# Side-chain chemistry at the interface of a minibinder and a bacterial DUF6922 protein

The site on this bacterial DUF6922 domain-containing protein mixes aromatic and aliphatic side chains with charges of both signs and exposed backbone groups. A binder has to cover the nonpolar surface while compensating any polar group that it separates from water.

Target sequence: MDTTNKHDIEKIKPLFWEYDWESVQKKMTSYFVIARVLEFGTPEQFATLVAVIGETPVQDFLATRSADRLLSRRSLNYWRLYYEITTTTSESGL

The starting design is a helical minibinder of 86 residues: SEAARRERKKRLLEAQIDRMDSIMEYLGKFSPEDLTDDQVEFVKSIREQLRQMMPEAEEAGISEEDRRTLKRQYDTLDNLLKEKEQ

Computed backbone of the complex, before any changes:
Amino acid sequence: MDTTNKHDIEKIKPLFWEYDWESVQKKMTSYFVIARVLEFGTPEQFATLVAVIGETPVQDFLATRSADRLLSRRSLNYWRLYYEITTTTSESGL
Amino acid sequence: SEAARRERKKRLLEAQIDRMDSIMEYLGKFSPEDLTDDQVEFVKSIREQLRQMMPEAEEAGISEEDRRTLKRQYDTLDNLLKEKEQ
């Protein structure tokens, strides 16, 4: 399942207007790229990302505390609702 | 159940409208003359997403206030693109 990646990945390039696109392409599974697509991406751009990296890295990212720092509160709320993810808290710790 | 599925869809649309507000706040920092070609493509893609959300919101029974919010979000981006063309 590799042909879709080849001619679809350019669809997310507009999201990275502040960055060097070649550098972004080398880091497609990074939390930085995932967060940018989730924060600003259209459904089509999200589907393009998932076609390249799969859904598991996205779901894993959304379950981490890194997502709290990297996404706006509204985007985090939307995507956790989308994937039906509950977050782990440390309220009962210590 | 069908009722639970319908309610979930409504909650998702409400959360997505809120998410669009975050994007709108971020875009409010740009002047039309400062937009690069990539930023113009980004704005166009968000405008199209907002347009597609309008009939979905009406069908799902989203409040009139929230539907007006979608329209204002759309119009804001539409005007931004028109000013860029000038």

All structures here are predicted, and each statement about binding comes from a computed assessment of the interface rather than a measurement. Each round makes several replacements in the binder and is compared with the baseline, the best design up to that point.

## The first helix and the central site

Round 1 introduces R19Y and I23V, and predicted affinity decreases sharply. Binder Arg19 hydrogen-bonds to the backbone of target Leu38 and Gly41 while lying against Ser75 and Tyr78. Tyrosine keeps that packing and adds target Arg74, but makes neither hydrogen bond. Since the new valine still meets target Phe40, the lost backbone bonds are the likelier cause.

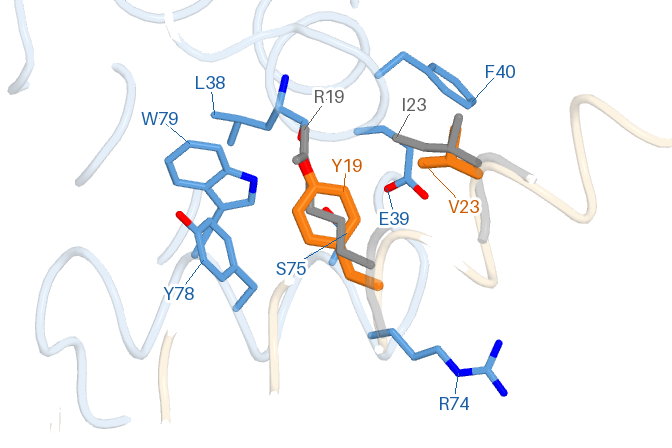
R19Y and I23V near target Leu38, Phe40 and Tyr78, with old side chains in gray, new ones in orange and target residues in blue. The close-ups each come from a single predicted structure, whose polar contacts are dashed; the text counts only contacts that most of the models share.

Round 2 combines L12N, S22W and E25A, and computed binding goes far down. In the baseline, binder Leu12 rests against target Tyr78, Leu81 and Tyr82, binder Ser22 grazes the surface, and binder Glu25 forms a salt bridge with target Arg74. The variant cannot be placed reliably, so its contacts are unknown. Lost hydrophobic packing, a bulky tryptophan and a missing charge could each contribute.

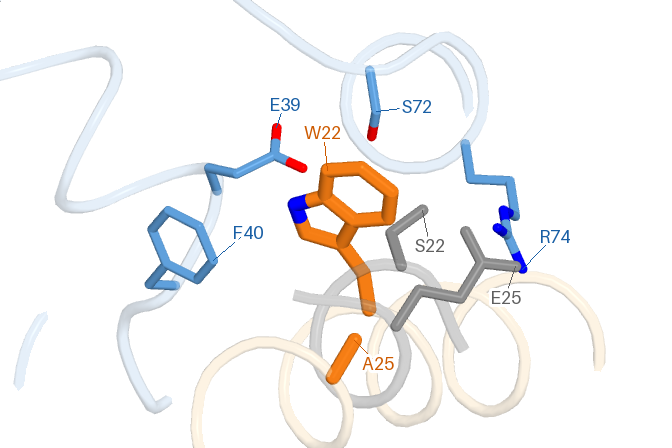
S22W and E25A with target Glu39, Phe40, Ser72 and Arg74.

In round 3, Y26Q and I46L are expected to hurt greatly. Binder Tyr26 covers target Trp17 and Phe40 and hydrogen-bonds to Glu18, whereas binder Ile46 makes only marginal contact. Again no dependable arrangement emerges, leaving the effects of the two replacements unresolved.

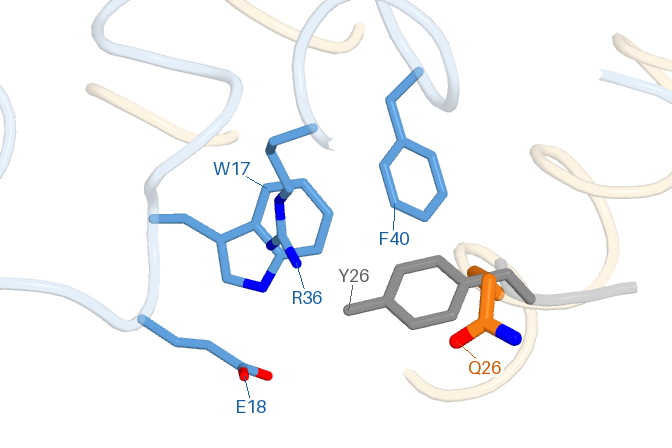
Y26Q with target Trp17, Glu18, Arg36 and Phe40.

## The polar margins near target Pro14 and Arg74

With R11W, D38S and E41K in round 4, predicted affinity decreases steeply. Tryptophan gains packing against target Leu81, serine largely gives up the aspartate's contact with target Pro14, and binder position 41 has no stable partner before or after. These small contact changes do not explain so large a loss, though removing two acids near a lysine-bearing stretch of the target may matter.

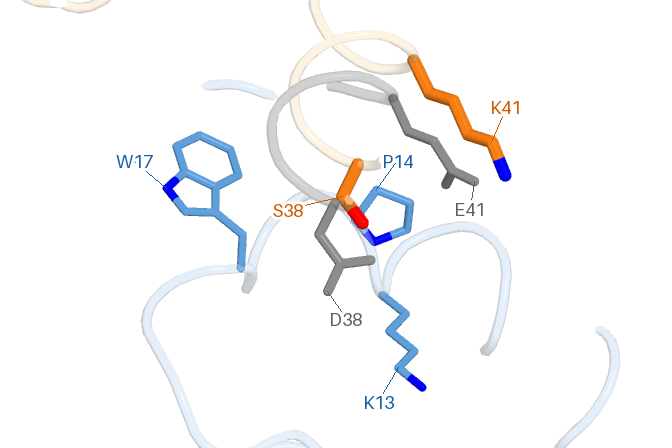
D38S and E41K with target Lys13, Pro14 and Trp17.

Round 5 tests K9A and S22D, and computed binding goes down. Binder position 9 stays out of contact. The new Asp22 hydrogen-bonds to target Ser72 and pairs with Arg74, but it also approaches the like-charged target Glu39, and binder Glu25 loses its own bridge to that arginine. In this setting the aspartate may simply trade one salt bridge for another while adding repulsion.

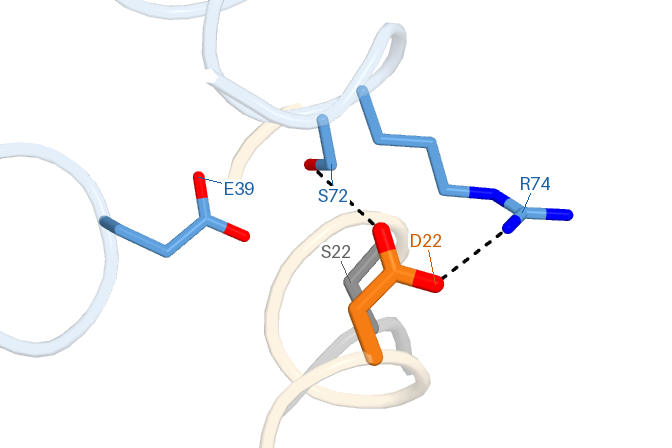
S22D with target Glu39, Ser72 and Arg74.

## Target Phe40 and its surroundings

Round 6 brings Y26K and I46T, and predicted affinity increases. Lysine, whose long aliphatic stem can lie against a ring, keeps contact with target Phe40 but lacks the tyrosine's contacts with Trp17 and Glu18. The threonine has no consistent partner on the target. The contacts offer no clear reason for the gain. Both replacements enter the baseline.

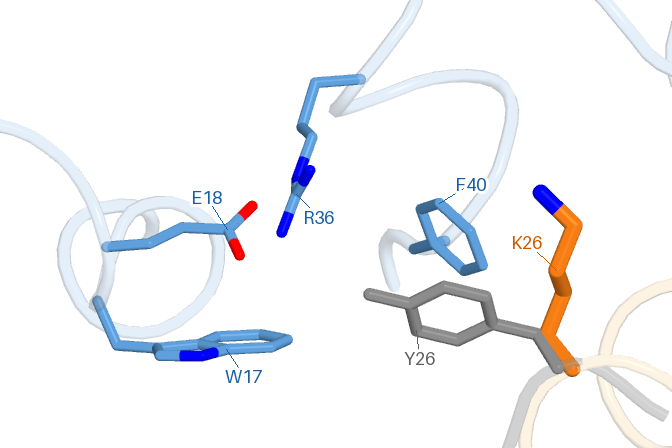
Y26K with target Trp17, Glu18, Arg36 and Phe40.

Q39K, Q49H and R67Q, in round 7, are together expected to help. Binder Lys39 stays against target Trp17, and binder His49 reaches target Thr42 as well as Pro43. Position 67, on the binder's third helix, has no lasting target contact. The histidine's broader packing may contribute, and the gain comes despite loss of the bridge between binder Glu25 and target Arg74. All three replacements are carried forward.

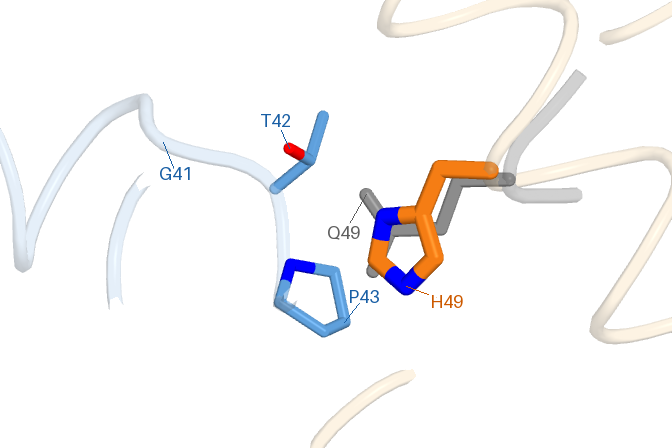
Q49H with target Gly41, Thr42 and Pro43.

Round 8 applies D21K, S22D, I23V and K29E, and computed binding goes up. Binder Asp22 again bonds to target Ser72 and Arg74 close to Glu39, and binder Lys21 lies against that arginine despite their shared charge. The valine preserves contact with target Phe40, and the glutamate finds no steady partner. Unlike in round 5, binder Glu25 has no bridge left to lose, which may make the aspartate a net gain. The four replacements join the baseline.

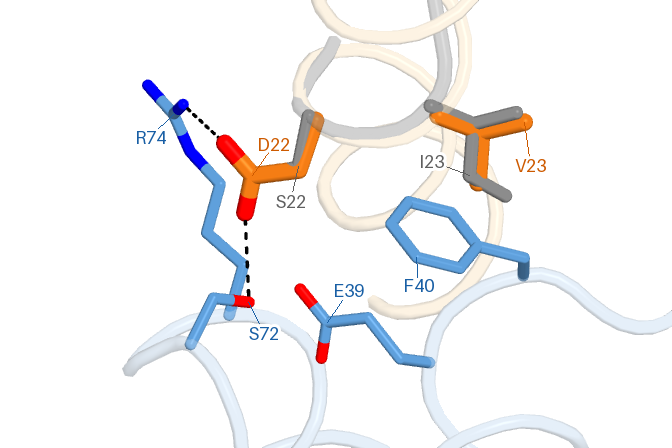
S22D and I23V with target Glu39, Phe40, Ser72 and Arg74.

## Contacts along the target helix bearing Tyr78

After R19M, D22P and F42L in round 9, predicted affinity decreases greatly. Methionine packs against target Arg74, Ser75 and Tyr78 but cannot replace the arginine's bonds, now made to the backbone of target Leu38, Glu39 and Gly41. Proline removes the aspartate's polar contacts and may distort the binder's helix. Where binder Phe42 touches target Pro14, Leu15, Trp17 and Phe40, leucine retains only Leu15. The binder also shifts on the target.

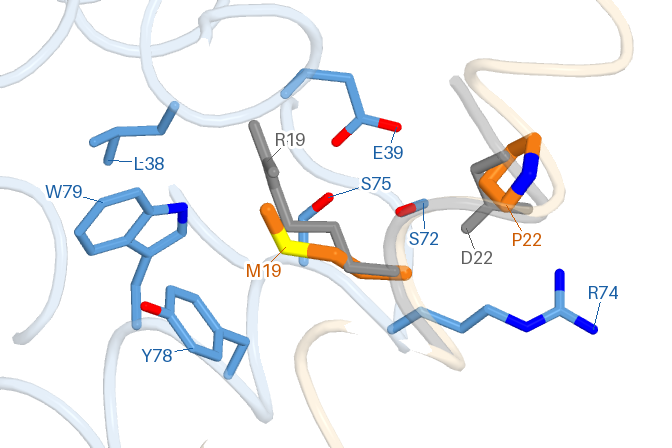
R19M and D22P with target Leu38, Glu39, Ser72, Arg74 and Tyr78.

Round 10 pairs L12E with T46P, and computed binding goes down sharply. Glutamate loses the leucine's packing against target Leu81 and Tyr82, proline loses a faint contact with target Thr42, and the binder adopts a different placement. A charge facing a hydrophobic patch and a proline within the second helix are both plausible causes.

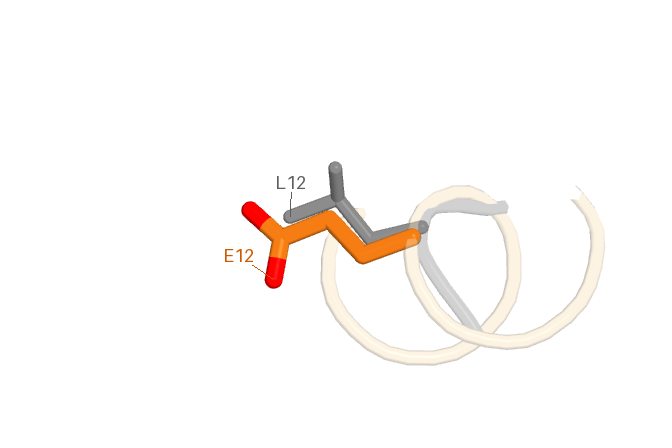
L12E with the old binder laid onto the new pose, and no target residue near enough to be drawn.

In round 11, L12M, Q16D and D38R leave predicted affinity about the same. Methionine keeps the leucine's partners and adds target Tyr78 and Ile85, while binder Asp16 stays against that tyrosine. Binder Arg38 exchanges the baseline's salt bridge to target Lys13 for repulsion, but bonds to the backbone of target Phe16 and Tyr19. Binder Arg8 meanwhile loses its backbone bonds to target Leu81 and Tyr82. Gains and losses may cancel, and the baseline stands.

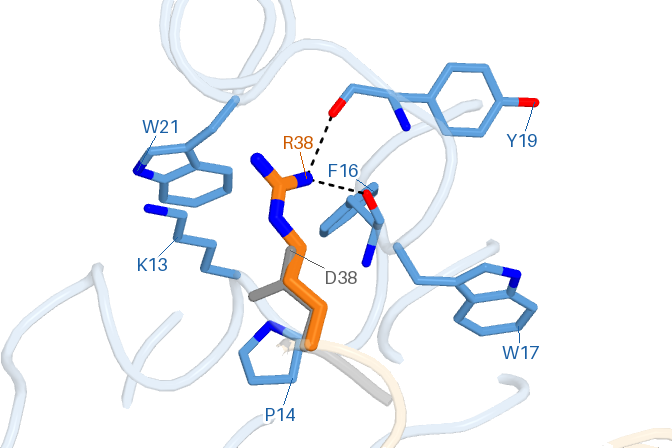
D38R with target Lys13, Pro14, Phe16, Trp17 and Tyr19.

## The surfaces around target Trp17 and Pro43

Round 12 makes D18Q, K26Y and H49Q, with little change in computed binding. Binder Gln18 still touches target Arg74 but forfeits the salt bridge. The tyrosine keeps contact with target Phe40 and hydrogen-bonds to Trp17 and Arg36, perhaps in compensation. Binder Gln49 covers target Thr42 and Pro43 as histidine does. None is retained.

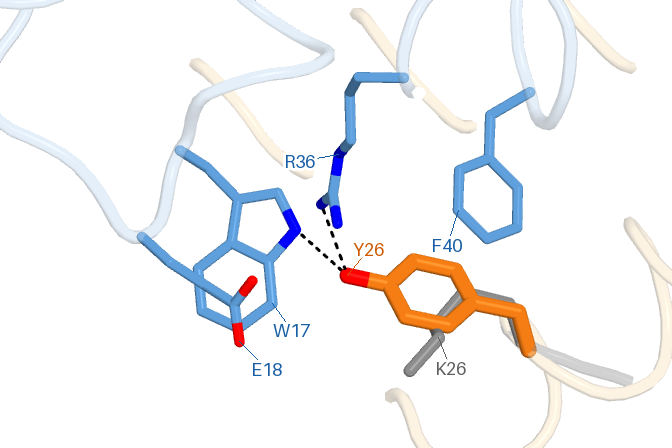
K26Y with target Trp17, Glu18, Arg36 and Phe40.

The replacements of round 13, K21R and F30Y, are expected to hurt. Arginine remains against target Arg74, and tyrosine, in a binder loop, remains against target Trp17. Binder Phe42 loses contact with target Pro14, but otherwise the contacts say little about the decline.

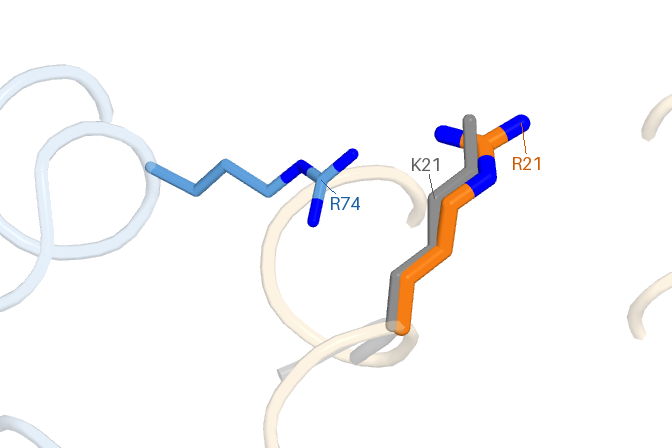
K21R beside target Arg74.

Round 14 joins D18Q to H49D, and predicted affinity decreases by a wide margin. The glutamine again gives up the bridge to target Arg74, while binder Asp49 still meets target Thr42 and Pro43. Because D18Q is tolerated in round 12, albeit with other replacements, suspicion falls on the aspartate. Its charge may be costly to shield from water against these uncharged residues.

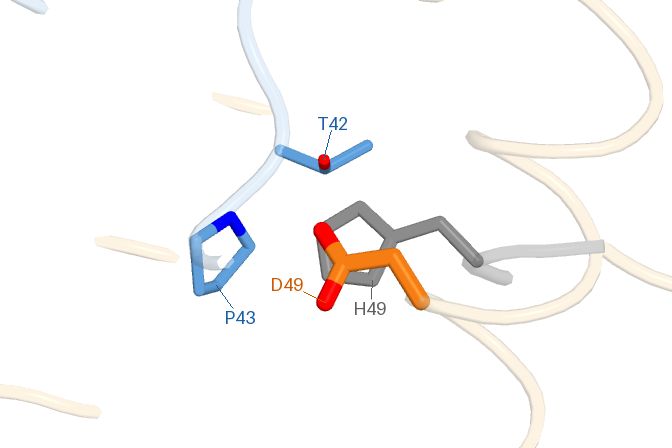
H49D with target Thr42 and Pro43.

With K26I, D38S, F42L and S45G in round 15, computed binding goes down. Isoleucine keeps the lysine's current partners, target Trp17 and Phe40. Serine loses target Lys13 and Trp17, leucine loses target Pro14 and Phe40, and binder His49 parts from target Thr42. Thinner coverage by the second helix is a likely cause, and glycine, scarcely in contact, may loosen that helix.

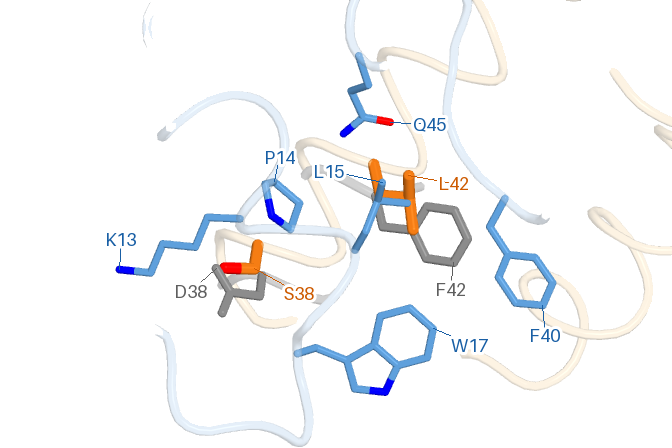
F42L and D38S with target Lys13, Pro14, Leu15, Trp17 and Phe40.

Round 16 tries S45A and H49F, and predicted affinity holds steady. Alanine is as peripheral as serine, and phenylalanine covers the same target Thr42 and Pro43 as histidine. Elsewhere, binder Gln16 gains a hydrogen bond to target Tyr78 as binder Arg8 loses its backbone bonds. Position 49 appears to accept varied neutral side chains, and the baseline is kept.

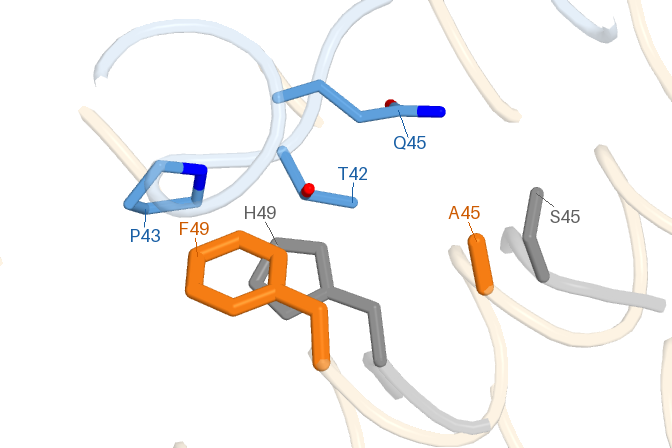
H49F and S45A with target Thr42, Pro43 and Gln45.

In round 17, V23I and K26F are expected to hurt. Both new residues still touch target Phe40, and phenylalanine also keeps Trp17, so local contacts do not explain the result. Farther away, binder Arg8 loses its salt bridge to target Glu84 and binder Arg11 leaves target Leu81, which may reflect a subtly different seating of the first helix.

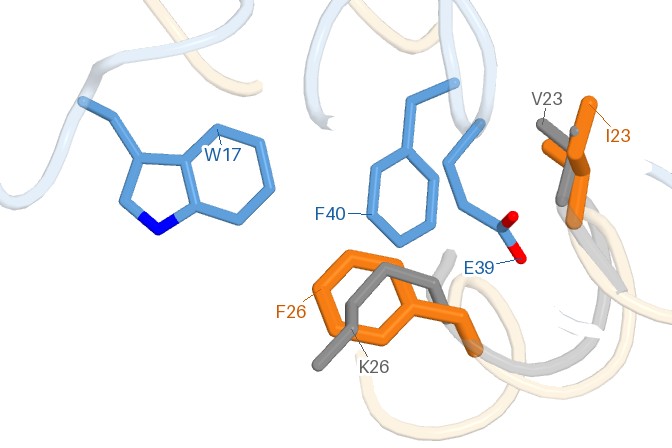
K26F and V23I with target Trp17, Glu39 and Phe40.

## The charged side chains of the first helix

Round 18 combines R8Q, L12M, D22E and E41D, and computed binding is essentially unchanged. Glutamine gives up the arginine's backbone bonds and salt bridge and touches target Ile85 instead, a loss that methionine's wider packing may offset. Binder Glu22 keeps the bridge to target Arg74 without the hydrogen bond to Ser72, and binder Asp41 stays against target Pro14. The baseline remains.

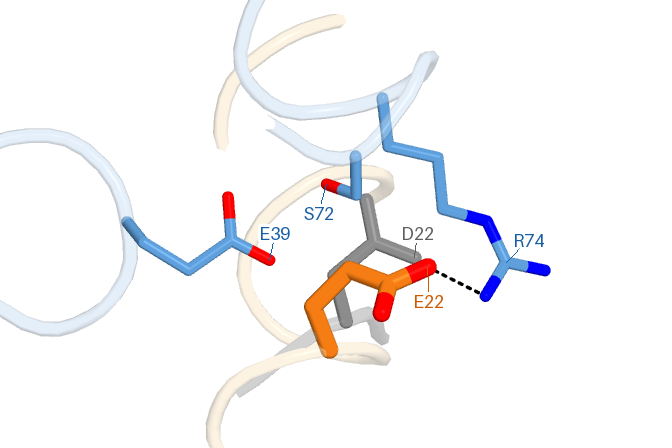
D22E with target Glu39, Ser72 and Arg74.

Round 19 introduces R11L, R19K, D38E and E41W, and predicted affinity decreases. Lysine packs broadly and bonds to the backbone of target Leu38 and Glu39, but misses Gly41. Leucine only grazes target Leu81, and glutamate loses the bridge to target Lys13. Tryptophan adds contact with target Lys11, while binder Phe42 loses target Pro14. No single replacement can be assigned the loss.

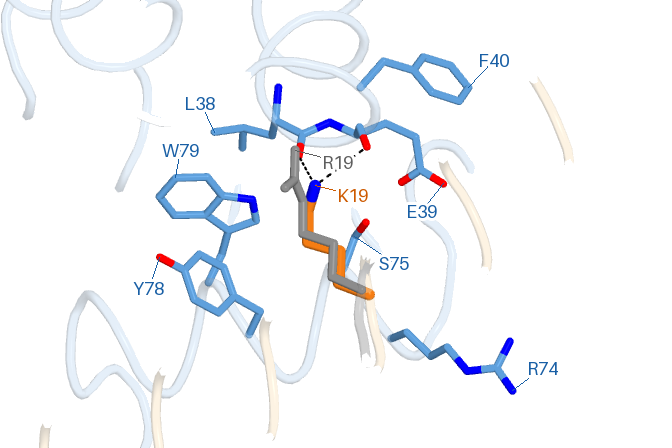
R19K with target Leu38, Glu39, Arg74, Ser75, Tyr78 and Trp79.

## The interface as a whole

The best design is the baseline from round 8, with predicted affinity far above that of the start. It carries D21K, S22D, I23V, Y26K, K29E, Q39K, I46T, Q49H and R67Q.

Final sequence: SEAARRERKKRLLEAQIDRMKDVMEKLGEFSPEDLTDDKVEFVKSTREHLRQMMPEAEEAGISEEDQRTLKRQYDTLDNLLKEKEQ

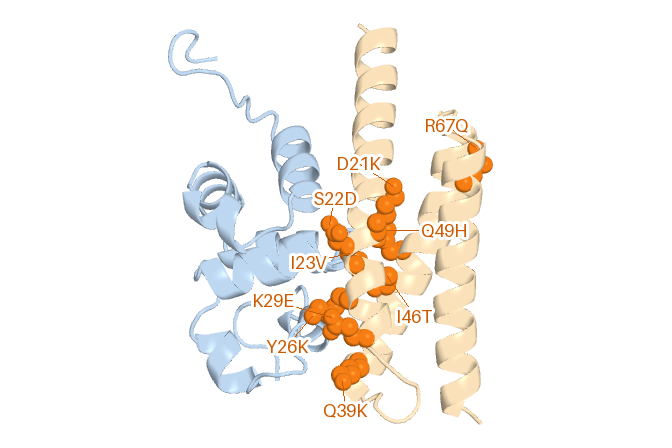
The whole final complex, with the target in pale blue, the binder in pale orange and side chains that differ from the start as orange spheres.

Because replacements always come in groups, the preferences of single positions are inferences. On the binder's first helix, the predictions favor arginine at 19, which both bonds to the target backbone and packs against Tyr78. They favor leucine or methionine at 12, against target Leu81 and Tyr82, and an acid at 22 for target Arg74, provided it does not merely displace another salt bridge. Valine at 23 and lysine or tyrosine at 26 suit target Phe40, whereas designs with a wholly nonpolar residue at 26 fare worse.

On the second helix, the predictions favor phenylalanine at 42, spanning target Pro14, Leu15, Trp17 and Phe40. Position 38 does best with a side chain that makes polar bonds to the target, as aspartate and arginine do, and position 49 accepts histidine, glutamine or phenylalanine. The predictions disfavor replacing binder Arg19, shrinking binder Phe42, placing asparagine or glutamate at 12, serine at 38 or aspartate at 49, and putting proline into either contacting helix.